Student: How does a helical minibinder grip an exposed beta sheet where greasy side chains lie among polar and charged ones? That is the problem posed by CyaY, an iron-sulfur cluster assembly protein from Ralstonia nicotianae.

The target: MPPLTESEFLALADAELGRIERTVERAADEVDADIEIGRVGNVLTLEFDDGSKIIINSQTPMQELWVAARAGGFHFRRNDGRWVDTRSGEELYVALSRYVSQQSEVDVTLVAD

The starting binder: MLKTMEEIKNKKFKSEEEAKKALEELLEKLKELKEKVKDNKKAYLLTKDYIEMLEVSIEAVGDSEHFNATVKSVMSILIDAYEVIEEELQ

In silico complex, binder last:
Amino acid sequence: MPPLTESEFLALADAELGRIERTVERAADEVDADIEIGRVGNVLTLEFDDGSKIIINSQTPMQELWVAARAGGFHFRRNDGRWVDTRSGEELYVALSRYVSQQSEVDVTLVAD
Amino acid sequence: MLKTMEEIKNKKFKSEEEAKKALEELLEKLKELKEKVKDNKKAYLLTKDYIEMLEVSIEAVGDSEHFNATVKSVMSILIDAYEVIEEELQ
């Protein structure tokens, strides 16, 4: 399988940050959670009611998405059209659901559109 | 620089201002590193991406009553990033 070009990675990562944003907005609305979302370049920030943050950014040379959450720092790589944690193999939205639920203190299930 | 990053990660800051100042000092060091690695495309892009993340994180720390947790998780990522940059330069 040929490696992604830098350009291809940038497009996929940008699309994924947008998808995370939309998915979080939708899920927060469904459970009436207050999650503030900000984006600056390749960095997406989720802010929770208690002032805690989750910070998500793309890492072009590694071809990864990196997530800083209360639970720790995590790295996701694209594999067969999905983003999976490079250590655990956990799928991105499964992992994000857990991080977001921990920090919003409400069960939040993120399902990508 | 790695030793300094580990100290920041493990430190319990007494105020948002103290935490922000530590991260701002680190930011200046990363900007210096960016110039030093300008001729290595991978190291340069890594450093650039981490500068952007750190800039956002400094603002997040300044506005958060959970600033110690934010520092700890951000520093975990930056330490991993710095190790990759060091590998690339060898």

Tutor: The structures are computed, and each outcome reflects a model's rating of the interface, not a measurement.

Student: Take binder edits D49A/S64N/T70F. Asp49 hydrogen-bonds to the target's Thr60 backbone, while Ser64 and Thr70 make no lasting contact.

Tutor: This variant ranks better and becomes the incumbent, the design that edits build on. Ala49 packs against target Gln59 and Pro61, Asn64 against target Lys53, and Phe70 against target Ile55. Covering that hydrophobic isoleucine may help, though no single edit can be credited.

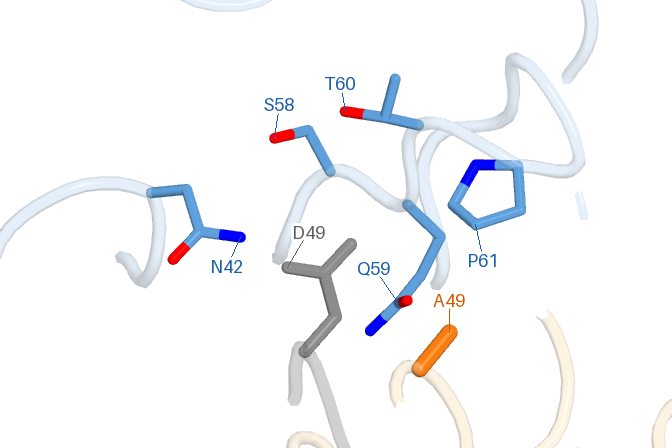
D49A near target Gln59, Thr60 and Pro61, with the old side chain gray, the new one orange and target residues blue. Only one of the repeated predictions is pictured each time, with dashes for its possible hydrogen bonds; the description keeps to bonds found in a majority of the models.

Student: What about D80N in helix 4? Asp80 hydrogen-bonds to target His75 and forms a salt bridge with target Arg87.

Tutor: Predicted affinity decreases sharply, and the binder cannot be placed reliably. Asparagine is similar in size but neutral, so the charge probably matters.

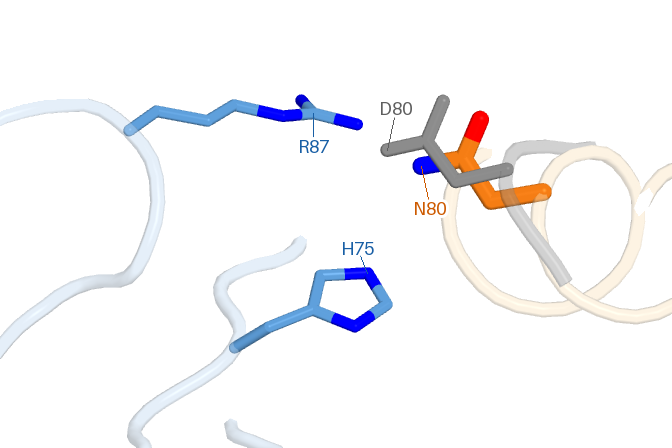
D80N with target His75 and Arg87.

Student: And V56A/S73G? Val56 rests on target Val43. Ser73 touches target Ala68 and Gly72 and hydrogen-bonds to the target's Ala69 backbone.

Tutor: It scores below the incumbent. Both replacements only graze the sheet, suggesting that lost packing or the missing hydroxyl is costly. Glycine may also loosen helix 4.

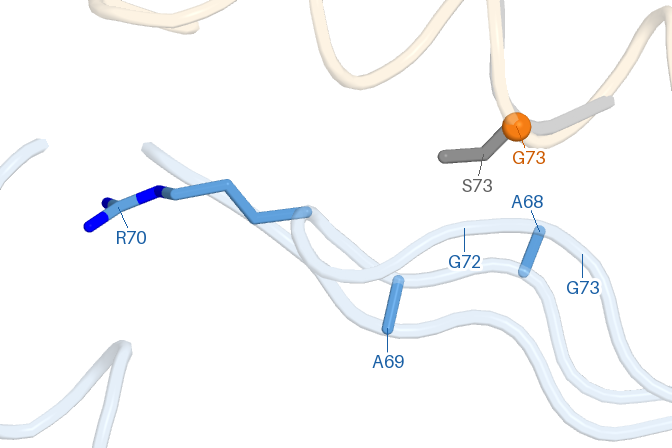
S73G with target Ala68, Ala69 and Gly72.

Student: G62W/N64E/H66K alters the loop between helices 3 and 4. Gly62's backbone hydrogen-bonds to target Lys53, which Asn64 also touches. His66 bonds to the target's Asp50 backbone and meets its Ser52.

Tutor: It ranks far worse. The binder docks differently, with Trp62 and Glu64 lacking stable contacts and Lys66 near the like charge of target Arg87. The loop apparently helps set the orientation.

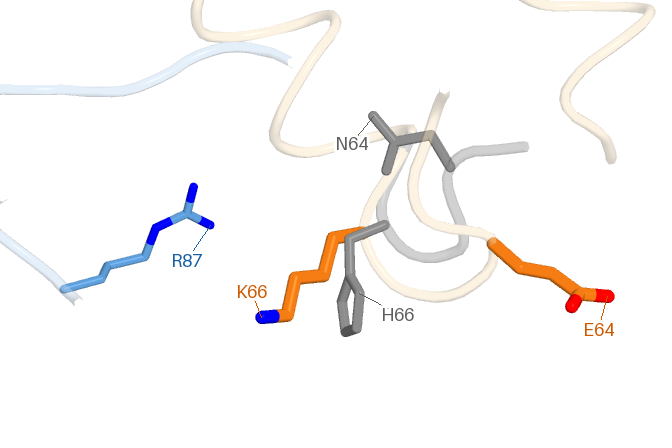
H66K and N64E with target Arg87, the old binder overlaid on the new pose.

Student: S73L replaces only that serine bonded to the target's Ala69 backbone. What happens?

Tutor: It is predicted to destabilize the complex greatly, and no trustworthy arrangement emerges. Leucine probably crowds the sheet and, like glycine, lacks the hydroxyl.

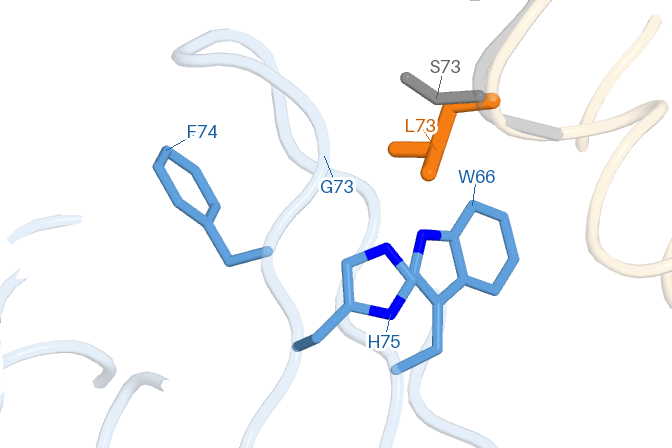
S73L with target Trp66, Gly73 and His75, the old binder overlaid on the new pose.

Student: How about V74T? Val74, in helix 4, just brushes target Ala68.

Tutor: That is expected to hurt. Thr74 keeps the faint contact, but the binder's loop loses backbone hydrogen bonds to target Gly51 and Lys53. The local contacts don't explain why.

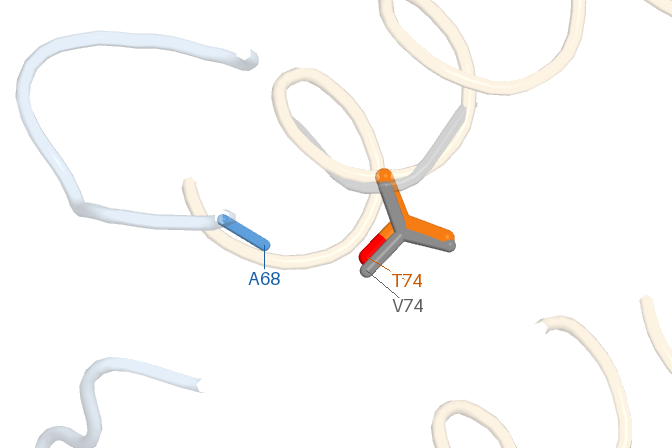
V74T with target Ala68.

Student: And L45Y/E65Y/L78I? Leu45 lies against target Pro61, Glu65 shares a backbone hydrogen bond with target Gly51, and Leu78 skims target Trp66.

Tutor: This scores far below the incumbent, with no dependable docking. The tyrosines may be too bulky, or isoleucine may disturb helix 4, but the effects can't be separated.

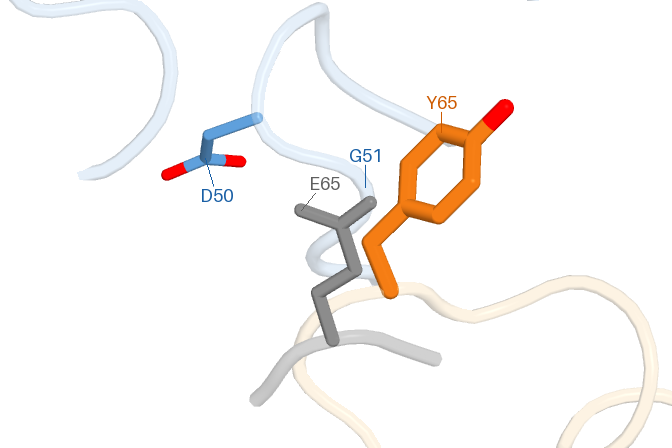
E65Y with target Asp50 and Gly51.

Student: What of D63G/E65K? Asp63 lightly touches target Gly51 and Lys53, and Glu65 has that backbone bond.

Tutor: Predicted affinity increases, making this the incumbent. Gly63 grazes target Asp50 and Gly51, Lys65 packs against that aspartate, and binder His66 gains a hydrogen bond to target Arg70. A less negative loop plausibly suits the aspartate's neighborhood.

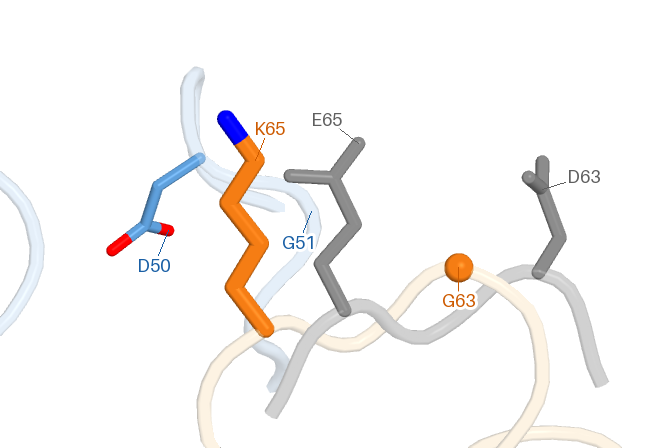
E65K and D63G with target Asp50 and Gly51.

Student: Then H66Y? His66 now hydrogen-bonds to target Asp50 and Arg70, and leans on the arginine.

Tutor: It ranks better and is kept. Tyr66 gives up the aspartate bond but retains both interactions with the arginine. Its larger ring may suit that flat, cationic group.

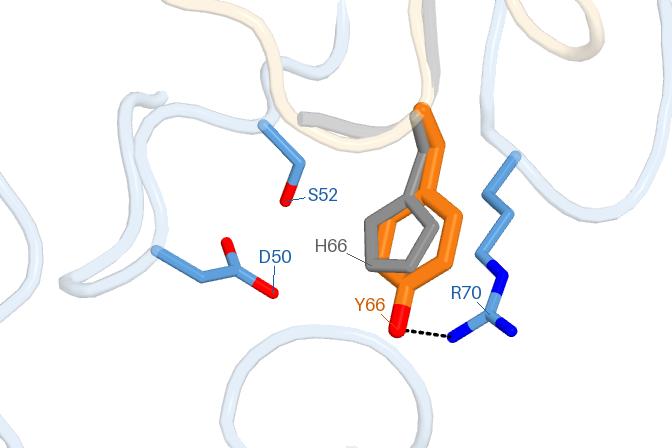
H66Y with target Asp50, Ser52 and Arg70.

Student: How does A49S/E87K fare? Ala49 now only brushes target Gln59 and Trp66, and Glu87 has no regular partner on the target.

Tutor: It probably ranks worse, so the incumbent stays. Ser49 hydrogen-bonds to target Gln59, but binder Met53 loses its packing against target Ile55. The new bond may not repay stripping water from the hydroxyl, though Lys87, still without a partner, could also contribute.

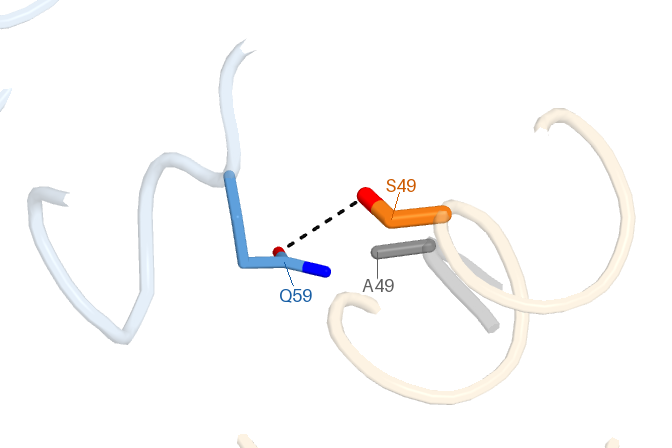
A49S with target Gln59.

Student: And N64Y? Asn64 currently sits against target Ser52.

Tutor: Predicted affinity is essentially unchanged, and Asn64 stays. Tyr64 adds packing on target Lys53 and a hydrogen bond to its backbone, so extra contacts need not bring a gain.

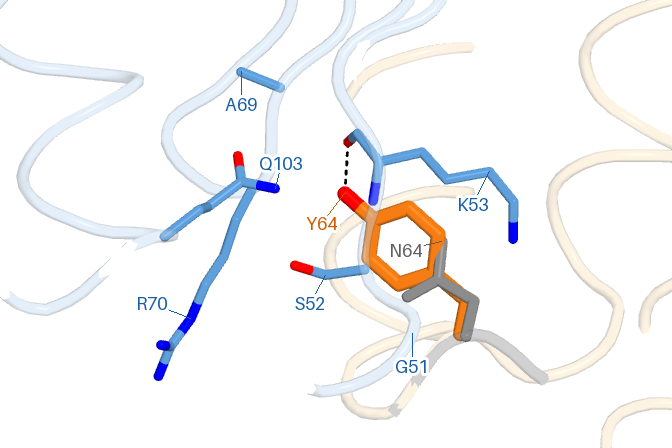
N64Y with target Ser52 and Lys53.

Student: What about L45M/A60H in helix 3? Leu45 covers target Pro61. Ala60 nestles against target Lys53 and Ile55, its backbone bonding to the lysine.

Tutor: The pair is expected to hurt badly. Met45 hardly reaches the proline. His60 contacts target Thr45, Lys53 and Ile55 and hydrogen-bonds to the lysine, but binder Met53 and Val56 lose their packing on the isoleucine, and binder Gly62 loses its hydrogen bond. Histidine may wedge the helix away.

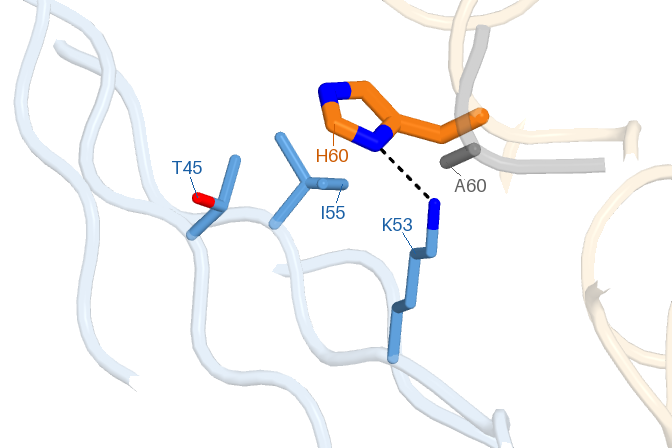
A60H with target Thr45, Lys53 and Ile55.

Student: And G62I/N64T? Gly62 has its backbone bond to target Lys53, and Asn64 touches target Ser52.

Tutor: It ranks far worse. Yet Ile62 keeps that bond and Thr64 adds another to the same lysine, so contacts offer no explanation. Both variants replacing Gly62 fare poorly, hinting that the loop needs glycine's backbone freedom, although neither isolates it.

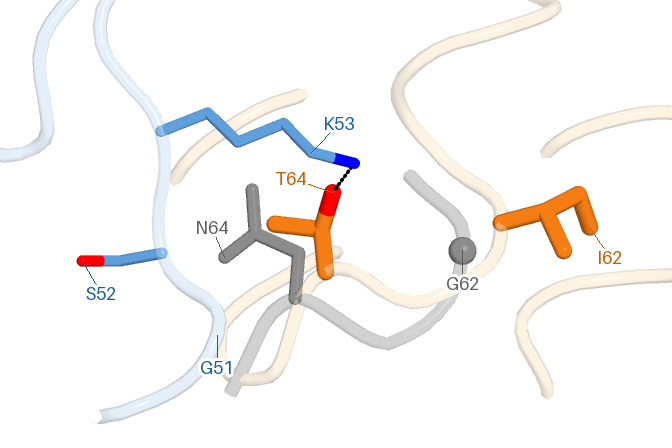
N64T and G62I with target Gly51, Ser52 and Lys53.

Student: What of Y50M/E52Q in helix 3? Tyr50 now has no persistent target contact, and Glu52 scarcely reaches target Asn42.

Tutor: This is predicted to stabilize the complex greatly and becomes the incumbent. Gln52 hydrogen-bonds to target Asn42 and Gln59 and packs against target Val43, while binder Leu46 and Ala49 settle onto target Trp66. An amide both donates and accepts hydrogen bonds, which may suit those polar partners. Met50 has no consistent contact, but could help seat the helix.

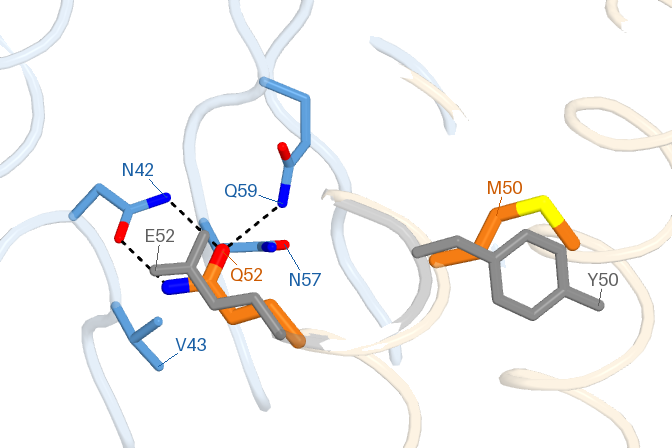
E52Q and Y50M with target Asn42, Val43 and Gln59.

Student: Which design ranks best overall?

Tutor: That one, far above the start. It carries D49A/Y50M/E52Q/D63G/S64N/E65K/H66Y/T70F.

Its sequence: MLKTMEEIKNKKFKSEEEAKKALEELLEKLKELKEKVKDNKKAYLLTKAMIQMLEVSIEAVGGNKYFNAFVKSVMSILIDAYEVIEEELQ

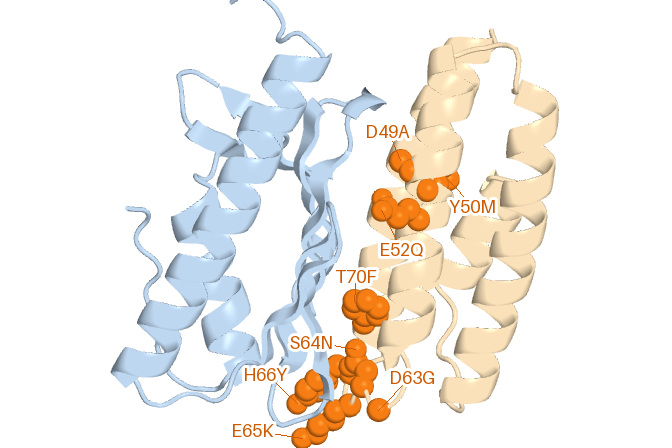
The final complex, target pale blue and binder pale orange, with side chains that differ from the start as orange spheres.

Student: So what does this target want from a binder?

Tutor: The predictions favor a hydrophobic center. Binder Met53, Val56 and Phe70 cover target Ile55; binder Leu46, Ala49, Ile77 and Ala81 surround target Trp66; and binder Leu45 meets target Pro61.

Around it, they favor matched polar partners: an acid at binder position 80 for target His75 and Arg87, a small hydroxyl at 73 for the target backbone, tyrosine at 66 for target Arg70, and probably an amide at 52 and a less acidic loop near target Asp50.

They disfavor neutralizing binder Asp80, putting leucine at 73 or putting threonine at 74. Less certainly, since those edits come in combinations, they argue against shrinking binder Val56 or adding bulk at 60 and 62, even when new contacts appear.